The target is a PNPLA domain-containing protein from Gammaproteobacteria.

Target sequence: MESNILEGVVIGASGGSIAGITVYLIQYLHQKARDFLEMRRINEWLKENSTGGKWRSTRAIASWTNLPEDRVQYLCSKDKEIKLSTGENEGLWGHRESVYLTDC

Starting antibody Fv, numbered sequentially along each chain: VH: QVQLVQSGAEVKKPGASVKVSCKASGYTFTEHPIHWVRQAPGQGLEWMGYIIPYYNRTKYAQNFQDRVTMTRDTSISTAYMELSRLRSDDTAVYYCARGPDDPHLPDYFAYWGQGTTVTVSS VL: DIVMSQSPSSLSASVGDRVTITCKSSQSLYNEEQDKNFLAWYQQKPGKSPKLLIYWASRRESGVPDRFSGSGSGTDFTLTISSLQPEDFATYYCQQSYDGITFGQGTKLEIK

The predicted pose of the binder on its target:
Amino acid sequence: MESNILEGVVIGASGGSIAGITVYLIQYLHQKARDFLEMRRINEWLKENSTGGKWRSTRAIASWTNLPEDRVQYLCSKDKEIKLSTGENEGLWGHRESVYLTDC
Amino acid sequence: QVQLVQSGAEVKKPGASVKVSCKASGYTFTEHPIHWVRQAPGQGLEWMGYIIPYYNRTKYAQNFQDRVTMTRDTSISTAYMELSRLRSDDTAVYYCARGPDDPHLPDYFAYWGQGTTVTVSS
Amino acid sequence: DIVMSQSPSSLSASVGDRVTITCKSSQSLYNEEQDKNFLAWYQQKPGKSPKLLIYWASRRESGVPDRFSGSGSGTDFTLTISSLQPEDFATYYCQQSYDGITFGQGTKLEIK
């Protein structure tokens, strides 16, 4: 009983640490995959929908991509191909190829 | 100051091709699209398409999709429009045009080339 | 494609007259996110390249005289010349940039 319990504790502790690391890695990769897919979805939509000087609001992007506005704001700010307008269109987003900005 | 200087007048026969050049100066050529607009004698303006020099990305009006090719040479700040299989109704003045200085503004044409007359006749 | 229709096709007026040219689009040019109408007006004199007058339906380009004004929203737009001058003899075009680019057929203004 005691030796089996001790072996169980050692095996369980080792298995728990491996399982915890495994769960963390799966969650991390899932989060990174989700960020990538959502960012790509926003990027592709903006590329087609911000042409001709039509800058798009966070709300419009969120509506068409089915994402929360805070999520859209965050992802747009991280994508080097997505630009935040200043001046007349302050606070709106455009895809650099569609709004003709070349600087990153 | 922004200038768009186009190549000289051309006379062509039906079935030939014409290539019009548009040399840009006074700004960074790659930062702005070049549009092409034509005008037949006594007629209105007809948009043909654009090229974005930095991305080498083009978009053509549906009426010209099969016959027009827009290119550029960034080393000499020059855009080109080539129209193939010419017909007599392609006789027109061909303009290159550029949008506003502020790229955040819509596609309206603040700067125009002087125009290139292309005459297609037998 | 968005079709742009101008009226009248031509008109004659005297120096000092108020002139109104209309432009109608086959669909709305209003972008509510920017609160702007994607409509521009051009002047073209014989043998010359077009000259931009008005953008965003109502905003005058730099160097354009105050007598030129634009108005309208959605599908109906108007260019007004409040007191016609001899140098205003020209053809006027509207242009949409909401989806692609199309021009109206033009309005020829002749001065009596």

All structures and binding outcomes here were computed, not measured.

Following heavy Y50R/Y55H, the complex showed severely impaired predicted binding. Heavy Y55 had packed against target R96 and E97 and hydrogen-bonded to R96 and the L101 backbone, while heavy Y50 only grazed target Y100. The variant could not be placed reliably, so neither swap could be singled out.

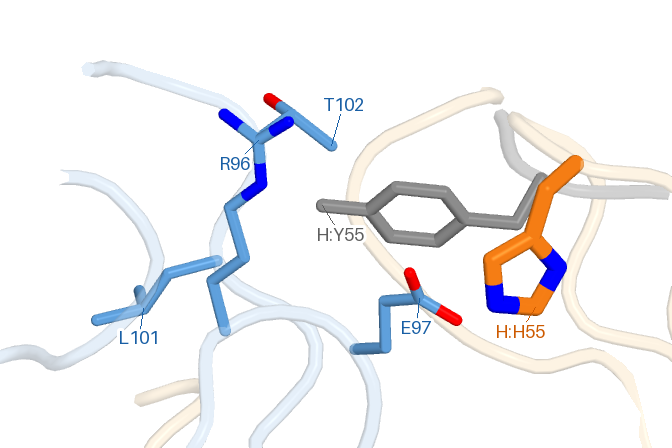
Heavy Y55H overlaid on the parent's pose near target R96, E97, L101 and T102, with the old side chain gray, the new one orange and target residues blue. In every panel, a dashed line is a polar contact in that particular model; the discussion ignores those that don't recur across predictions.

Heavy P103Y was likely a wash. The larger ring in CDR-H3 kept the contact with target L101 and reached W55, but heavy Y55 let go of target R96 and light Q34 lost its bond to the target W55 backbone, perhaps cancelling the gain.

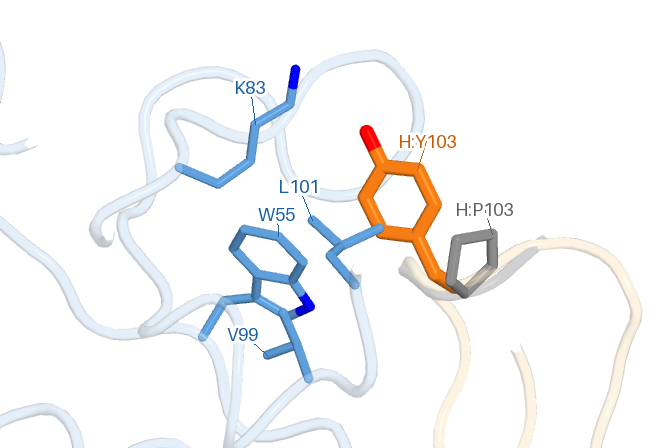
Heavy P103Y beside target W55, K83, V99 and L101.

When the binder took on heavy H32S/light E33D, its predicted engagement was enhanced, and this became the parent sequence. Neither residue at heavy 32 made steady contact. In CDR-L1, the shorter aspartate kept the salt bridge to target R56 and hydrogen bonds to S57, while light N31 gained a bond to the target W55 backbone. The loop may have fitted more snugly, though neither swap was tested alone.

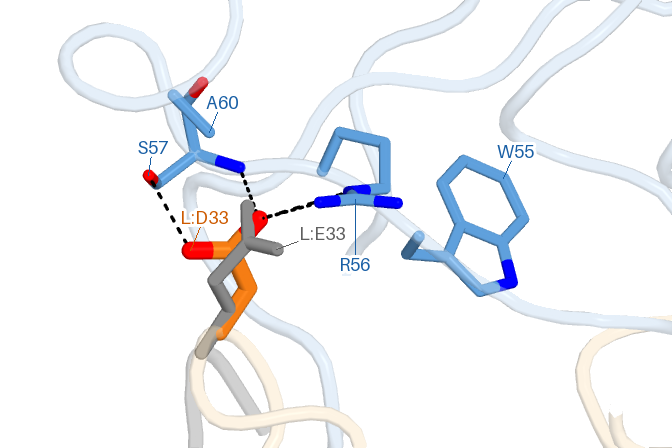
Light E33D beside target W55, R56 and S57.

Heavy Y54K/light N31D was evaluated next and predicted to bind about as strongly as the parent sequence. Light 31 traded its bond to the target W55 backbone for a salt bridge with R56. Heavy 54 stopped packing against target T102, and neighboring heavy Y55 lost its hydrogen bonds, plausibly offsetting the new charge pair.

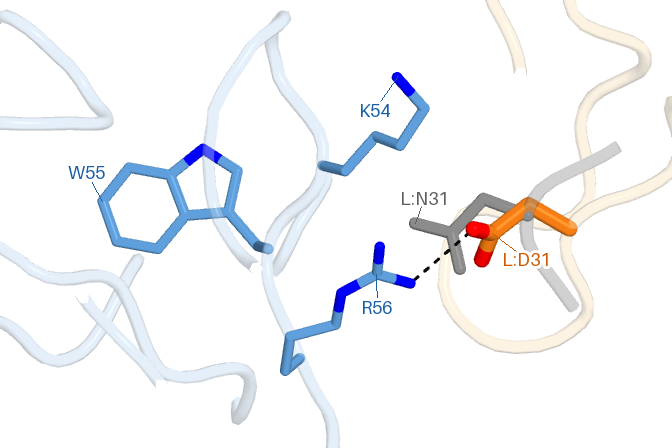
Light N31D near target K54, W55 and R56.

Swapping in heavy D107N left a weaker predicted binder. The CDR-H3 aspartate had packed against and hydrogen-bonded to target Y100, whereas asparagine only brushed the surface. Bonds from heavy Y55 to target R96 and light Q34 to target N89 also disappeared, so the cost may have been spread across the interface.

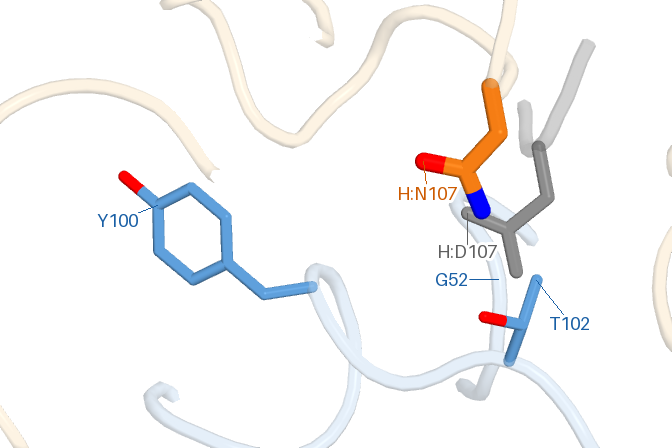
Heavy D107N near target G52, Y100 and T102.

Following heavy D107E, modelled binding was essentially unchanged. Glutamate preserved the charge and the bond to target Y100, and added packing and a backbone hydrogen bond with G52. The site seemed to accommodate the extra length without rewarding it.

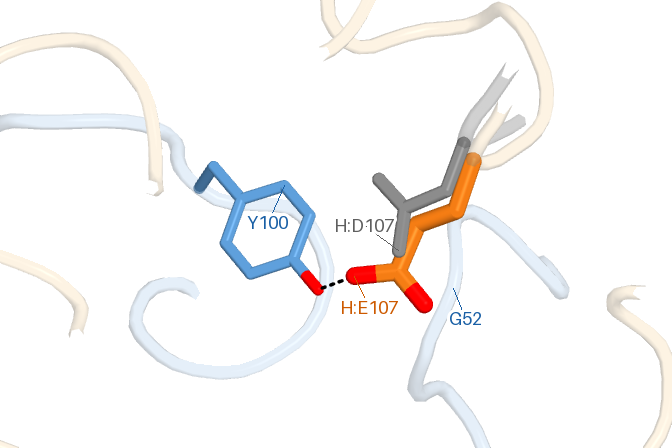
Heavy D107E with target G52 and Y100.

Heavy D107S/light F38H was likely a wash too. Serine gave up the bond to target Y100, and histidine stayed against target K54 but left G53. Heavy H104 regained packing on target S85, possibly compensating. In this pairing, at least, an acid at heavy 107 appeared dispensable.

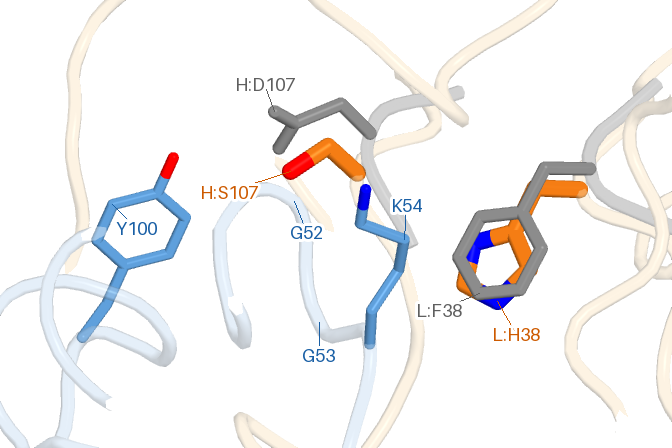
Light F38H and heavy D107S with target G52, G53, K54 and Y100.

With light N31E/S97T, the binder's expected engagement was impaired. Glutamate replaced the bond to the target W55 backbone with a salt bridge to R56, light 97 remained without steady contact, and heavy Y55 lost its bond to the target L101 backbone. Aspartate at light 31 had made the same trade in a neutral variant, so the contacts did not readily explain this drop.

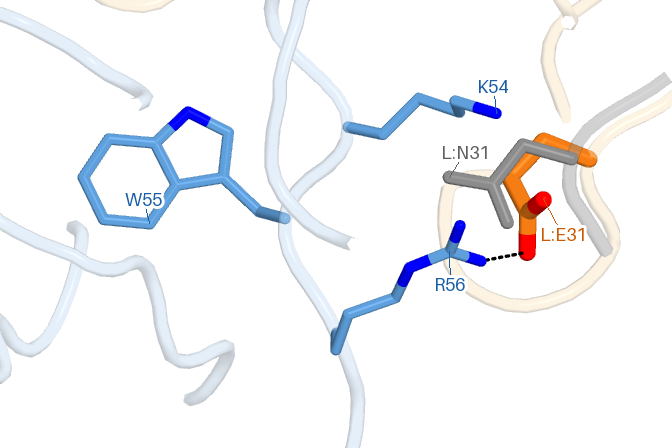
Light N31E near target K54, W55 and R56.

On evaluation, light D33M/S97I was predicted to bind far more weakly than the parent sequence, with no dependable binding geometry. Methionine could not reproduce aspartate's salt bridge to target R56 or its side-chain hydrogen bonds with S57. That was a plausible cause, although the bulkier isoleucine might also have disturbed CDR-L3.

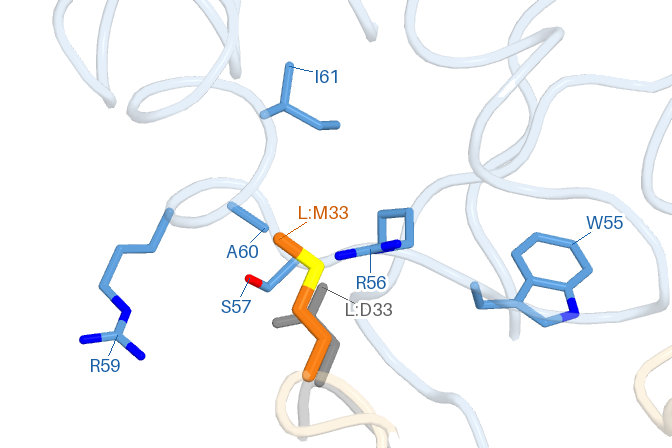
Light D33M overlaid on the parent's pose near target W55, R56 and S57.

Swapping in light F38Q left an about equally good binder in the prediction. Glutamine still lay against target K54, though no longer G53, suggesting that an aromatic ring was optional here. Elsewhere, heavy P103 picked up target V99 and heavy R57 lost its salt bridge to target E97.

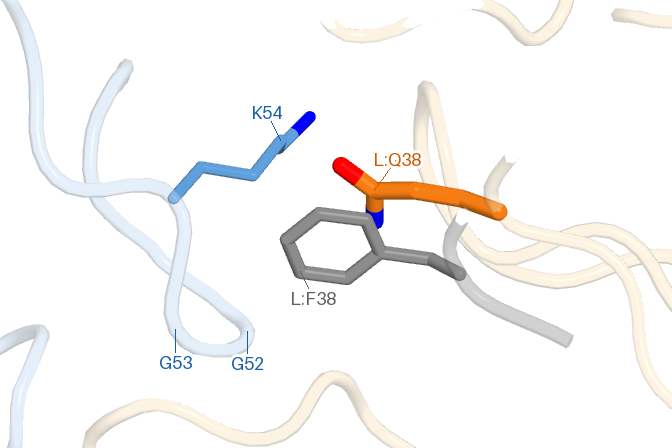
Light F38Q beside target G52, G53 and K54.

Following heavy Y54E/light E32W, predicted binding fell sharply, and no trustworthy arrangement of the complex emerged. Heavy Y54 had rested on target T102, while light E32 had no stable partner. Lysine had been tolerated at heavy 54, so losing the ring seemed an insufficient explanation. An acid near target D103, or tryptophan's bulk in CDR-L1, might have been responsible.

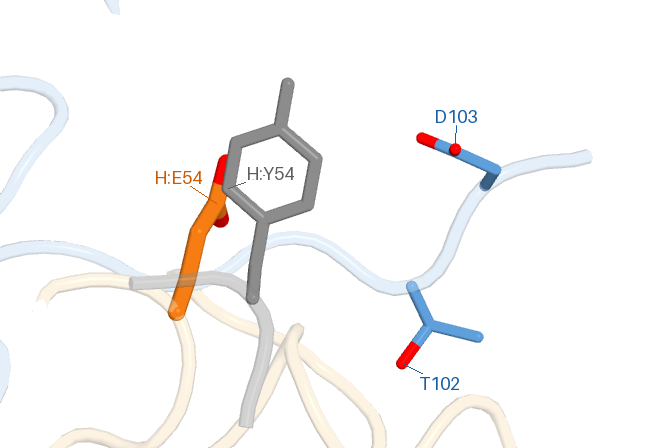
Heavy Y54E near target T102 and D103.

Heavy T30A/light F38I was likely a setback. Heavy 30 lost only a glancing touch with target T102, but light 38 lost its packing on target G53 and K54. Histidine and glutamine had both kept the K54 contact, hinting that branched isoleucine had an unsuitable shape.

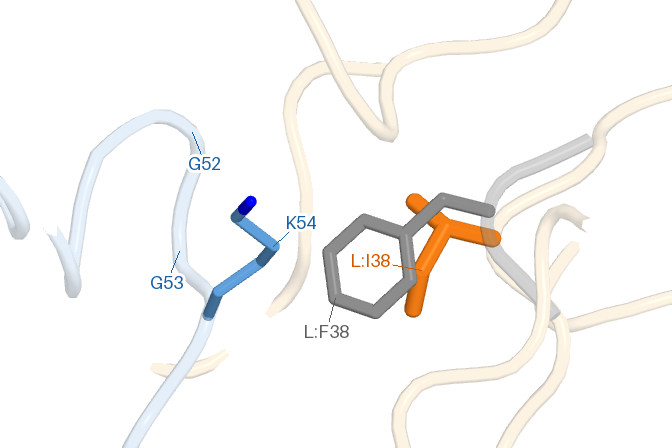
Light F38I beside target G52, G53 and K54.

Once the binder took on heavy Y55L/light Y98I, its modelled engagement weakened. Light 98 kept its packing and backbone hydrogen bond with target K54. Leucine at heavy 55, lacking tyrosine's reach and hydroxyl, retained only packing on target E97, making it the likelier culprit. Light N31 also lost its bond to target W55.

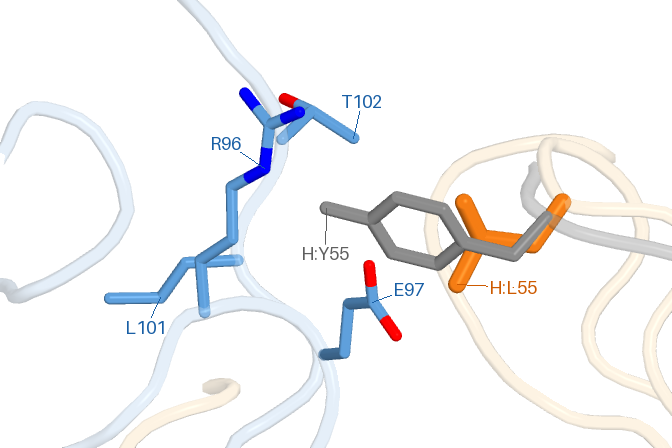
Heavy Y55L near target R96, E97 and L101.

Heavy P33D/Y55N, evaluated next, was predicted to bind much more weakly than the parent sequence and could not be positioned with confidence. It put a charge where proline had packed against target Y100 and removed the ring lying on target R96 and E97. Either change could have cost nonpolar packing.

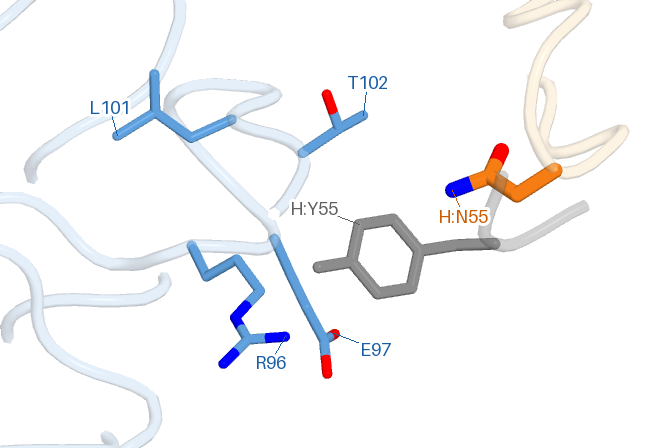
Heavy Y55N near target R96, E97 and L101.

Swapping in heavy I52L gave a stronger predicted binder, which became the parent sequence. Both isomers packed against target Y100, but with leucine, that tyrosine also bonded to the backbones of heavy T30 and Y54 and packed against the latter, while losing its bond to heavy D107. Moving the side-chain branch outward apparently let it settle differently against CDR-H1 and CDR-H2.

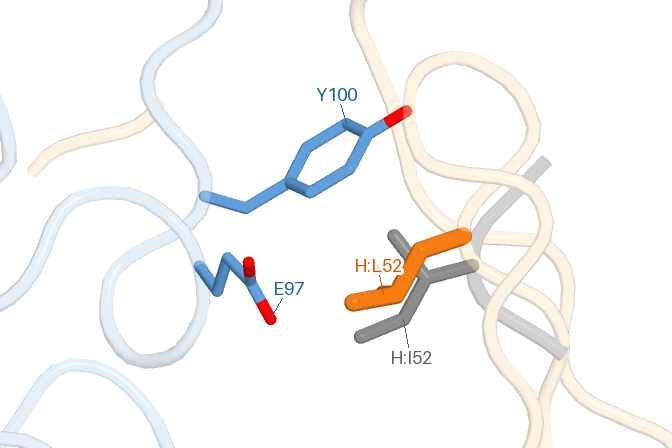
Heavy I52L with target E97 and Y100.

Following heavy F29S/light D99N, the complex showed improved predicted binding, and both swaps entered the parent sequence. Heavy 29 made no steady contact before or after, while light 99 now skimmed target D103 and C104. Heavy Y50 gained packing on target L101 and a bond to the T102 backbone, and target Y100 exchanged heavy T30 and Y54 for heavy E31. Less repulsion from target D103 or a reshaped CDR-H1 could have contributed.

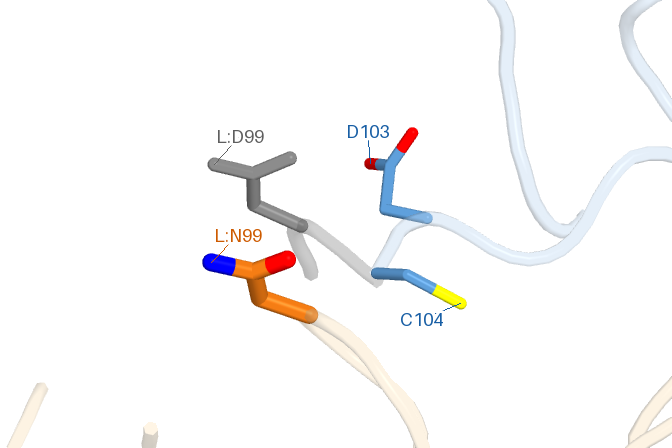
Light D99N near target D103 and C104.

Heavy D107N/light Q34Y was likely a major setback. Heavy D107 by now hydrogen-bonded to target T102, and asparagine lost that bond. Tyrosine at light 34 packed against target W55, N89 and L92 but dropped glutamine's bonds to the G53 and W55 backbone. Light N31 also lost its hydrogen bonds, suggesting that polar anchoring suffered on both chains.

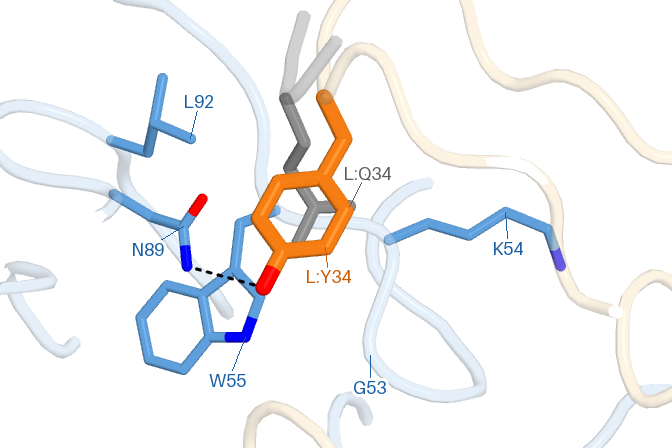
Light Q34Y among target G53, K54, W55, N89 and L92.

With heavy P100I/light Q34Y, predicted engagement was impaired. This time tyrosine kept the bonds to the target backbone, and heavy 100, previously without steady contact, bonded through its backbone to target Y100. However, the binder shifted, separating heavy E31 from target Y100 and costing heavy Y50 its packing on target L101 and bond to T102. Those losses may have outweighed the new contacts.

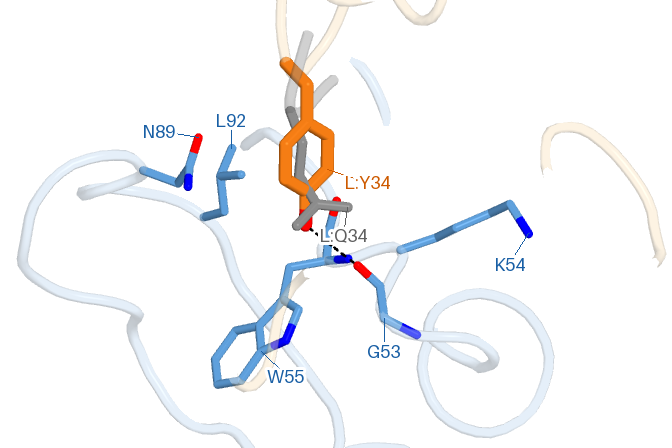
Light Q34Y in this variant, with target G53, K54, W55, N89 and L92.

The best design combined heavy F29S/H32S/I52L with light E33D/D99N. It was predicted to bind far better than the start, with moderate confidence in the modelled interface.

Final sequence: VH: QVQLVQSGAEVKKPGASVKVSCKASGYTSTESPIHWVRQAPGQGLEWMGYILPYYNRTKYAQNFQDRVTMTRDTSISTAYMELSRLRSDDTAVYYCARGPDDPHLPDYFAYWGQGTTVTVSS VL: DIVMSQSPSSLSASVGDRVTITCKSSQSLYNEDQDKNFLAWYQQKPGKSPKLLIYWASRRESGVPDRFSGSGSGTDFTLTISSLQPEDFATYYCQQSYNGITFGQGTKLEIK

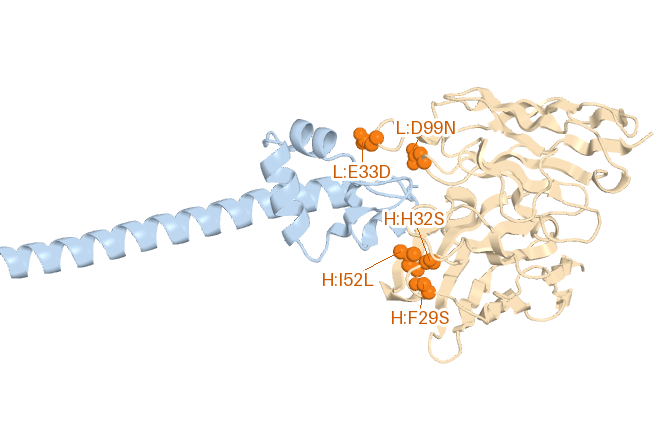
The final complex, with the target pale blue, the binder pale orange and changed side chains as orange spheres.

Overall, the predictions favored a binder that held two stretches of the target. Along target G53 to S57, they favored a short acid at light 33 for target R56 and S57, amides at light 31 and 34 for the target backbone, and phenylalanine, histidine or glutamine at light 38 to lie against target K54. Along target E97 to C104, they favored heavy P33 and L52 around target Y100, tyrosines at heavy 50 and 55, and, as a pair, serine at heavy 29 with neutral asparagine at light 99.

They disfavored asparagine at heavy 107, although glutamate and serine had been tolerated there. On the less direct evidence of paired swaps, they also argued against smaller residues at heavy 55, charges at heavy 33 or 50, a hydrophobic residue at light 33, tyrosine at light 34 and isoleucine at light 38.